The surface this binder covers is a stretch of helix and the loops around it, where hydrophobic side chains and exposed backbone lie among charged residues. It belongs to a DUF4468 domain-containing protein from a Chitinophagaceae bacterium.

Target sequence: MLYNVYIRTCSFILMAMLCCSATVFAQKDEDNLIVVTVGDTTNLYARVRQAIIYTDLVIREDSKRDTLITYSERIEGKTIFVIAKVVIENDKVKISGGYGLGMEDFWGYPAWPKSYKRIIYFKGSESWKVLRRIAIKFDSKIEYFKVP

Starting binder: NKEEKEKEKIIKELEKLIKKAKKRIKNPKIAKLYINANYILEDLKNGEISPESARKLLEKLQKKYKKYSK

Predicted structure:
Amino acid sequence: MLYNVYIRTCSFILMAMLCCSATVFAQKDEDNLIVVTVGDTTNLYARVRQAIIYTDLVIREDSKRDTLITYSERIEGKTIFVIAKVVIENDKVKISGGYGLGMEDFWGYPAWPKSYKRIIYFKGSESWKVLRRIAIKFDSKIEYFKVP
Amino acid sequence: NKEEKEKEKIIKELEKLIKKAKKRIKNPKIAKLYINANYILEDLKNGEISPESARKLLEKLQKKYKKYSK
Repeated sequence: MLYNVYIRTCSFILMAMLCCSATVFAQKDEDNLIVVTVGDTTNLYARVRQAIIYTDLVIREDSKRDTLITYSERIEGKTIFVIAKVVIENDKVKISGGYGLGMEDFWGYPAWPKSYKRIIYFKGSESWKVLRRIAIKFDSKIEYFKVP
Repeated sequence: NKEEKEKEKIIKELEKLIKKAKKRIKNPKIAKLYINANYILEDLKNGEISPESARKLLEKLQKKYKKYSK
């Protein structure tokens, strides 16, 4: 009985904090995967397309309905290029990606990165923010993972 | 009804945007917009997104087209 009172008080405070800053609480340095659990899977493929389009990324035409990969896109005002990968498994939307540093070539034309590194969380990571923008569009439970 | 009428209006506006974007397809930013507009049109015609969601995406793409076509 006494235990339940403490648990309810802590839950109330935690719920209030979630309402104010729900997304900041869960991320840890070096996390590299975002998993969204949707409660409703109706038209999930199309909703994933919508979320990606809202972030100004372009889905490659050779993407599959369960695995969407984007073209490389330069983050506005940065030299960072991002590729996102979004995998749909039942009620899970798994978001990961790669980033590369681009340069301008000798003639001032954009030079695409030759290789991409895995996007990881760290404070101020612009490439991570791109993946987060996709995730928050579902207005659903978000979990963060560090996977090999 | 009102929702079906709005859906048809959005389809026509999307088709107009796609036609304009195709004329400038050599511009990489407009080419990307063209691809995304076709995805939205497909999803709307198949009933996989609501007219409300399609309207928001269309307005975003129209704004970007104006920005990139200057």

The 70-residue minibinder meets the target with its second and third helices and the loop between them. Nothing here is measured in a lab: both the structures and the effects are computed. Each mutant is built from, and compared with, the best design so far, called the reference. Substitutions always refer to the binder.

What happens when I10V, K19E and K70Q are made together?

Prediction: The mutant ranks higher and becomes the reference. Positions 10 and 19 lie in helix 1 and position 70 ends the chain; none has a steady target contact before or after. Binder P28 gains a contact with target Y109, but the contacts do not clearly explain the improvement, and no single substitution can be credited.

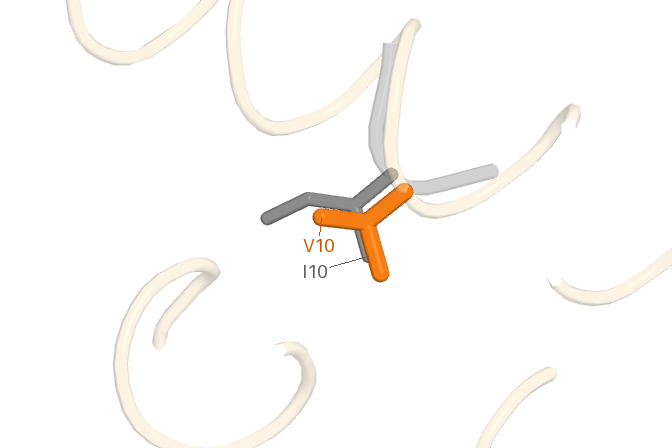
I10V, with no target residue near enough to draw; close-ups show the old side chain in gray, the new one in orange and target residues in blue. In every panel, a dashed line is a polar contact in that particular model; the text counts only contacts that most of the models share.

What does D43V do in helix 2?

Prediction: Computed binding goes down sharply. Binder D43 forms a salt bridge with target R49, whereas the valine mutant cannot be placed reliably on the target. Valine has no charge to offer the arginine and is less suited to helices, so either change may contribute.

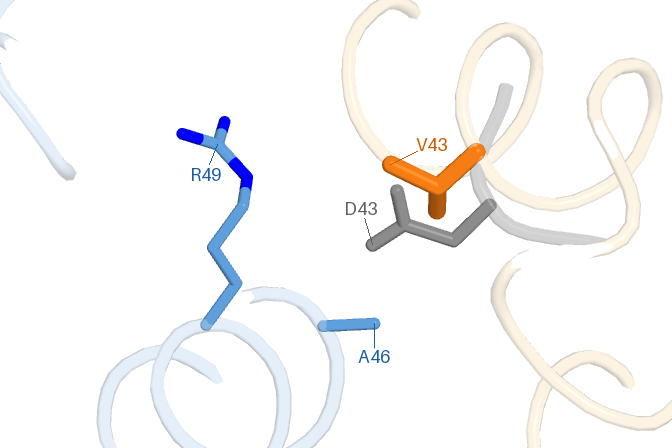
D43V beside target A46 and R49.

How does the combination of E42D, D43G and I49M fare?

Prediction: This is a much poorer predicted binder, with no dependable bound structure. In the reference, binder E42 and D43 both pair with target R49, while binder I49, in the loop, rests against target Q50. Shortening one acid and removing the other plausibly disrupts the pairing, though the three effects cannot be separated.

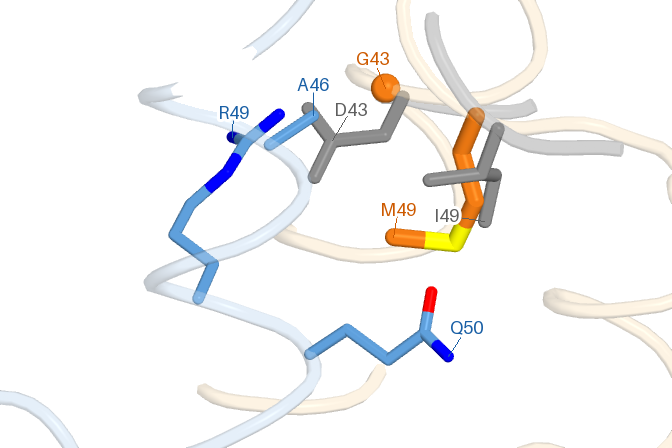
I49M and D43G with target A46, R49 and Q50.

What follows from Y39W, in the middle of helix 2?

Prediction: The substitution is predicted to be helpful, and the new reference carries it. Like tyrosine, tryptophan lies against target R49 and I59 and hydrogen bonds to the I59 backbone, but it also reaches target E61. Binder N36 gains a hydrogen bond to that same backbone and binder I35 meets target Y71, although a few other contacts disappear. The larger ring probably covers this patch more fully while still supplying a hydrogen bond donor.

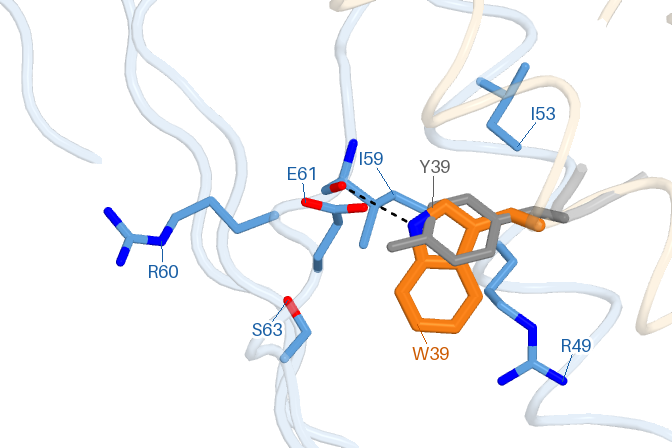
Y39W among target R49, I53, I59, R60, E61 and S63.

What if helix 2 takes D43Q?

Prediction: The mutant is expected to be a far weaker binder. The aspartate touches target R49 and forms a salt bridge with it; with glutamine, the binder's position becomes uncertain. Glutamine is polar and comfortable in helices, which suggests that the missing charge is the problem.

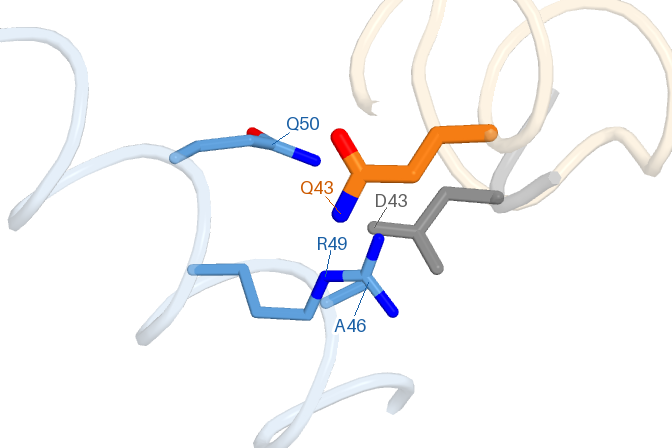
D43Q near target A46, R49 and Q50.

How does the loop between helices 2 and 3 respond to E48P?

Prediction: Computed binding drops a long way. Binder E48 forms salt bridges with target R49 and R65. Proline instead touches target N43 and A46, with a backbone hydrogen bond to N43. These contacts seem a poor exchange for two charge pairs, and proline may also constrain the loop.

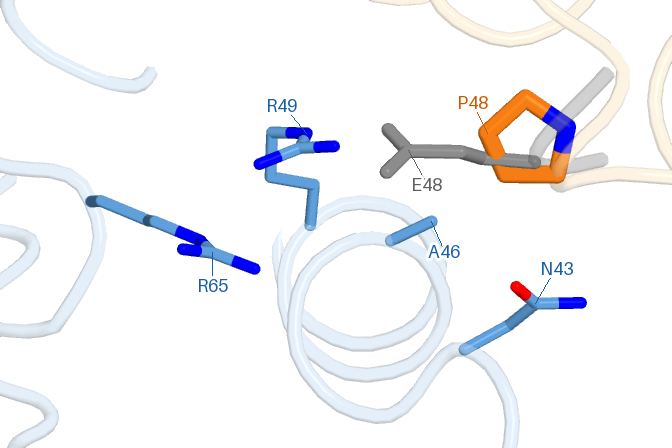
E48P with target N43, A46, R49 and R65.

What is the effect of K64F in helix 3?

Prediction: It is predicted to be very harmful. Binder K64 lies against target D56 and forms a salt bridge with it, while phenylalanine makes no lasting target contact. A neutral aromatic ring is presumably a poor partner for this carboxylate.

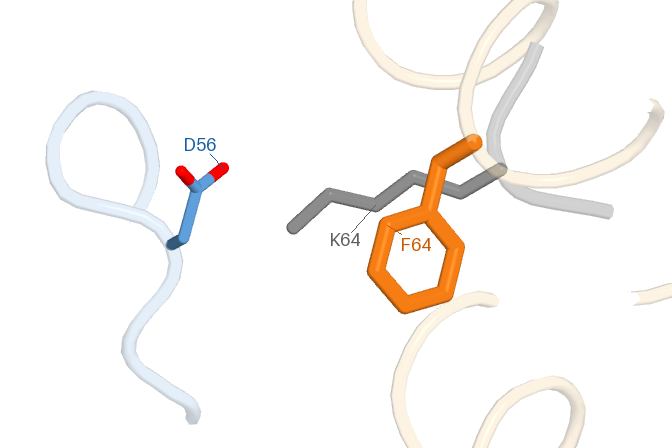
K64F and target D56.

Where does W39M leave the design?

Prediction: It ranks far lower. Methionine touches target I53 and I59 but gives up tryptophan's contacts with target R49 and E61 and its hydrogen bond to the I59 backbone. Binder N36 loses its bond to that backbone too. A flexible hydrophobic side chain apparently cannot stand in for the broad ring and its donor.

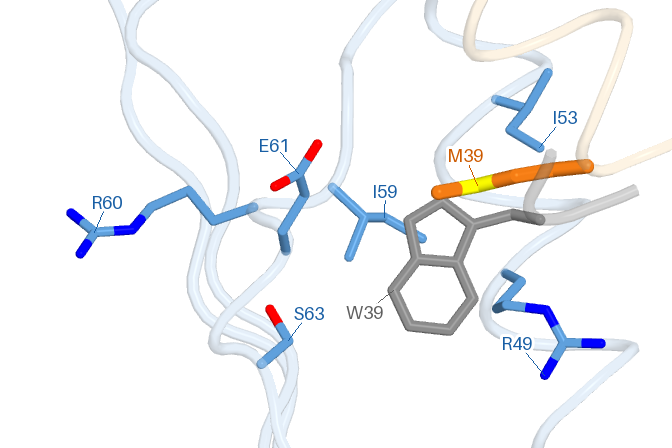
W39M among target R49, I53, I59, R60, E61 and S63.

What comes of combining D43G, I49F and K64R?

Prediction: The result is a much poorer predicted binder. Binder F49 extends beyond target Q50 to A46 and R49, and binder R64 preserves the salt bridge with target D56. Glycine, however, only grazes target R49, and binder W39 loses its hydrogen bond to the target backbone. The missing aspartate is a likely cause, given the earlier position 43 mutants, but it is not isolated here.

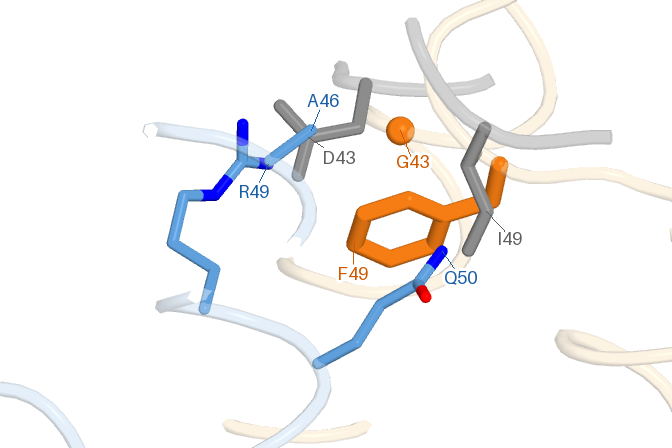
I49F and D43G beside target A46, R49 and Q50.

How does helix 3 take L57M, K64A and K67R together?

Prediction: Computed binding falls steeply. Methionine keeps leucine's contacts with target Q50 and Y54. Alanine loses the salt bridge to target D56, and arginine loses the faint contact binder K67 has with target E76. The broken D56 pair echoes K64F and may be the main cost, though the other substitutions could contribute.

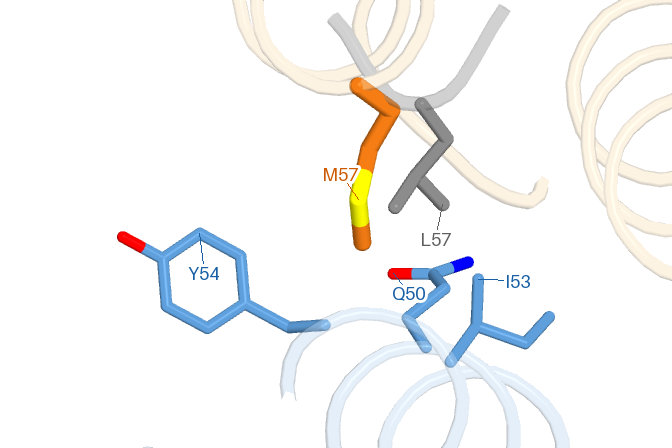
L57M with target Q50, I53 and Y54.

What does L57Q do by itself?

Prediction: The mutant ranks lower. Binder L57 sits against target Q50 and Y54. Glutamine still touches Y54 and hydrogen bonds to both the side chain and backbone of Q50. Those bonds may not repay the cost of taking a polar group out of water and giving up leucine's hydrophobic contact.

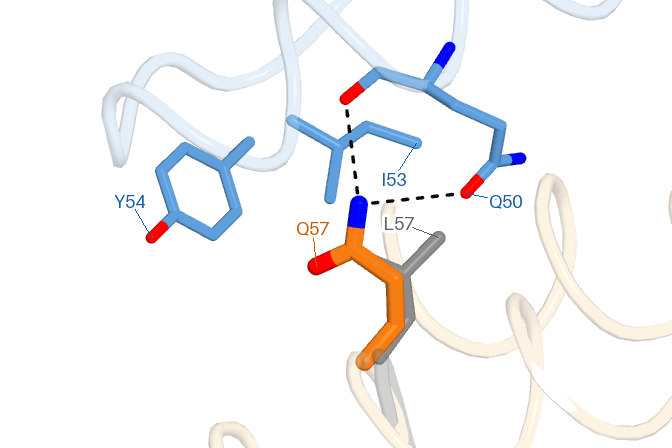
L57Q with target Q50, I53 and Y54.

What about K32I, early in helix 2?

Prediction: A far weaker binder is expected, and no reliable complex emerges. Binder K32 touches target V58, hydrogen bonds to the backbone of target S72 and forms a salt bridge with target E73. Isoleucine is hydrophobic but has no charged tip, so it probably cannot replace lysine's polar interactions.

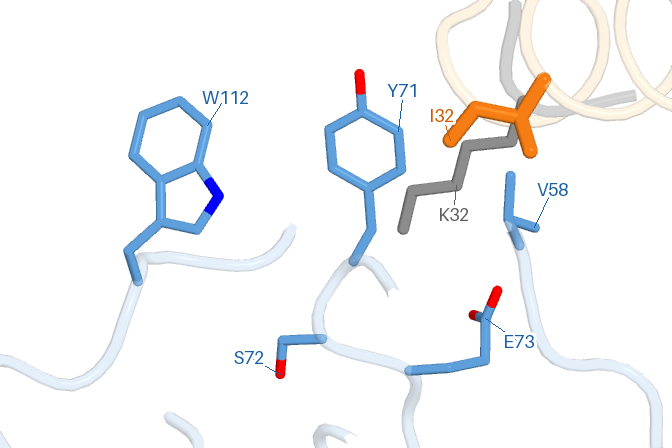
K32I near target V58, Y71, S72, E73 and W112.

How does G47A, in the connecting loop, compare with the reference?

Prediction: It is predicted to be harmful. Both glycine and alanine only brush target N43, so direct contacts explain little. Contacts shift elsewhere, with binder I35 losing target E61 and Y71. Glycine may allow a turn that alanine strains, altering how the helices sit.

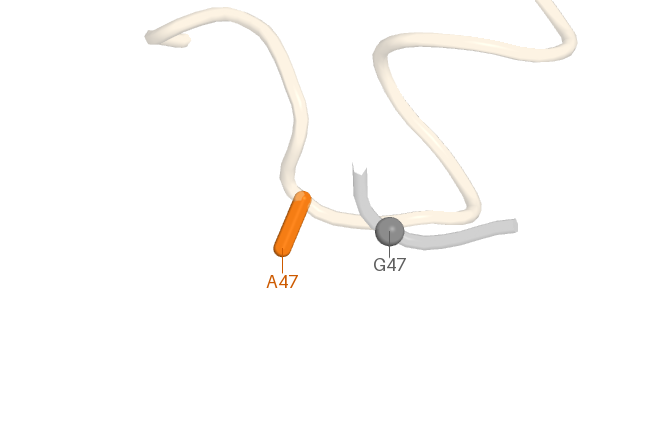
G47A, with no target residue close enough to be drawn.

What does P28I do at the start of helix 2?

Prediction: Computed binding goes up, and this mutant becomes the reference. The proline has no steady target contact, whereas isoleucine rests against target D105. Binder K32 also gains a contact with target Y71, and binder D43 with target A46. The larger side chain seems to extend the interface to this target loop, though removing proline may also let the helix settle differently.

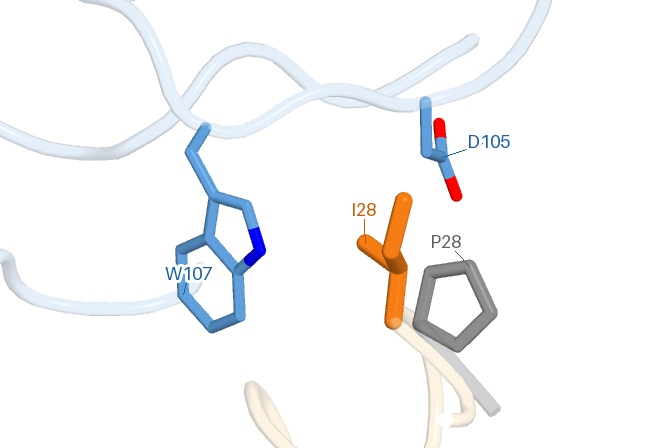
P28I beside target D105 and W107.

What does D43Q do now that I28 is present?

Prediction: The mutant ranks far lower, again without a trustworthy bound structure. The aspartate it replaces touches target A46 and pairs with target R49. The added contact at the other end of helix 2 apparently does not make up for that charge.

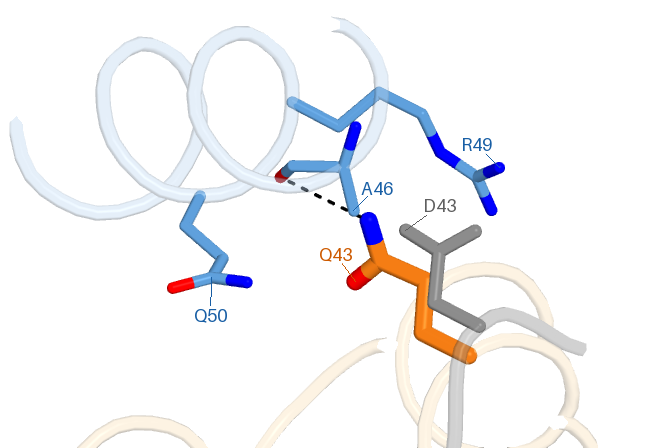
D43Q near target A46, R49 and Q50.

What is the outcome of I49A, L57I and K64E together?

Prediction: The set is predicted to be strongly harmful. Alanine hardly reaches target Q50, where binder I49 rests. Binder I57 keeps target I53 and Y54 but also loses Q50. Binder E64 puts a negative charge near target D56 in place of a salt bridge. Repulsion and looser packing are both plausible causes, and their shares are unknown.

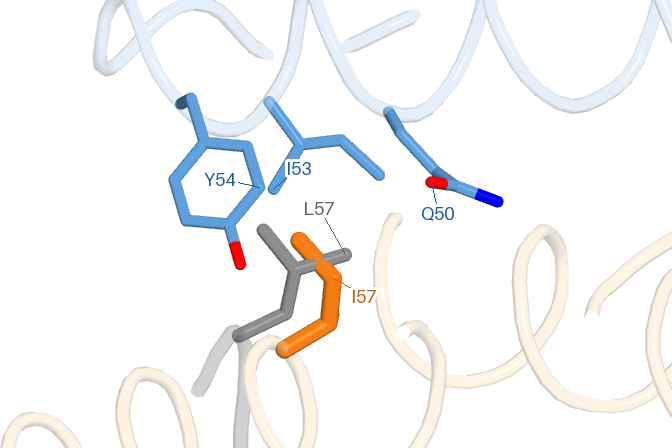
L57I with target Q50, I53 and Y54.

How do W39D, D43Q and K60R behave as a group?

Prediction: The group is predicted to be harmless, ranking about level with the reference, which stays in place. Binder D39 gives up tryptophan's contacts with target I59 and E61, but touches target I53 and forms a salt bridge with target R49. Binder Q43 loses its own bridge to R49 and hydrogen bonds to target Q50. In helix 3, binder R60 keeps lysine's bridge to target D56 and hydrogen bonds to the target Y54 backbone.

Since D43Q alone ranks far lower, its companions appear to compensate. The acid at position 39, one helical turn away, may take over the pairing with R49, but no mutant isolates this.

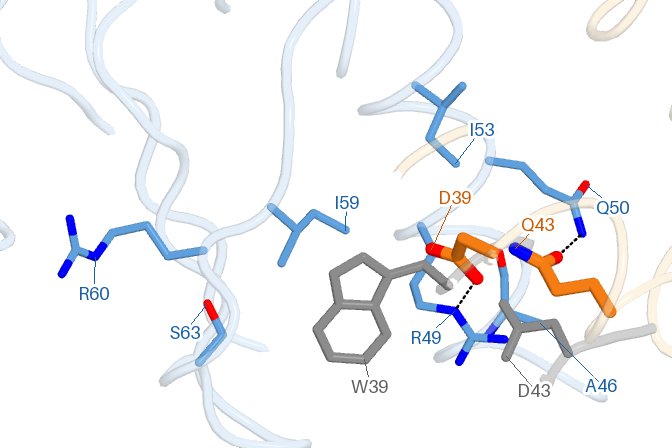
W39D and D43Q among target A46, R49, Q50, I53, I59, R60 and S63.

What happens with D43G, E48A and I49L?

Prediction: This is a far poorer predicted binder, and its placement is unresolved. Binder D43 and E48 both pair with target R49, and E48 also with target R65. Removing both acids probably matters more than exchanging isoleucine for leucine beside target Q50, although the three are tested only together.

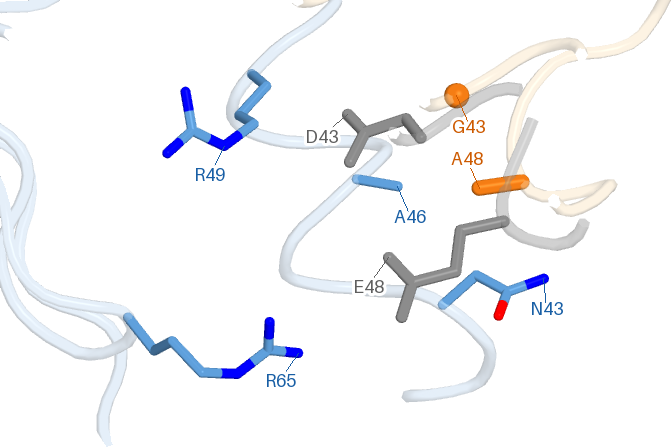
E48A and D43G with target N43, A46, R49 and R65.

The best design overall carries I10V, K19E, P28I, Y39W and K70Q. It ranks far higher than the starting binder, and its predicted interface is confident.

Final binder: NKEEKEKEKVIKELEKLIEKAKKRIKNIKIAKLYINANWILEDLKNGEISPESARKLLEKLQKKYKKYSQ

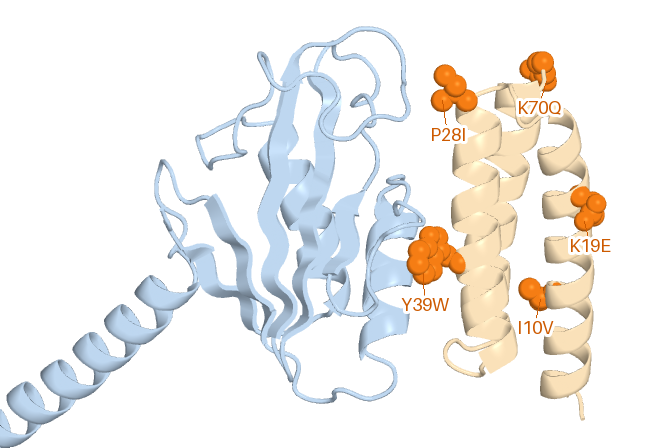
The whole final complex, with the target in pale blue, the binder in pale orange and side chains that differ from the start as orange spheres.

For this target, the predictions favor a hydrophobic center flanked by matched charges. Target R49 wants an acid on helix 2, supplied by binder D43 or possibly by D39 in a suitably altered design. Binder E48 should stay acidic to pair with target R49 and R65. Positive charges suit binder position 32, facing target E73, and position 64, facing target D56, which binder K60 also engages.

Between these charges, the predictions favor tryptophan at binder position 39, covering target R49, I59 and E61 and bonding to the backbone, and leucine at position 57 against target Q50, I53 and Y54. Binder I35, N36 and I40 complete the modelled center around target I53 and V58, but are not varied here. Isoleucine at binder position 28 extends the interface, and glycine is preferred to alanine at 47. The changes to avoid, by these predictions, are removing a charge partner without replacing it, putting methionine at binder position 39, and trading the leucine at 57 for polar glutamine, even when new hydrogen bonds appear.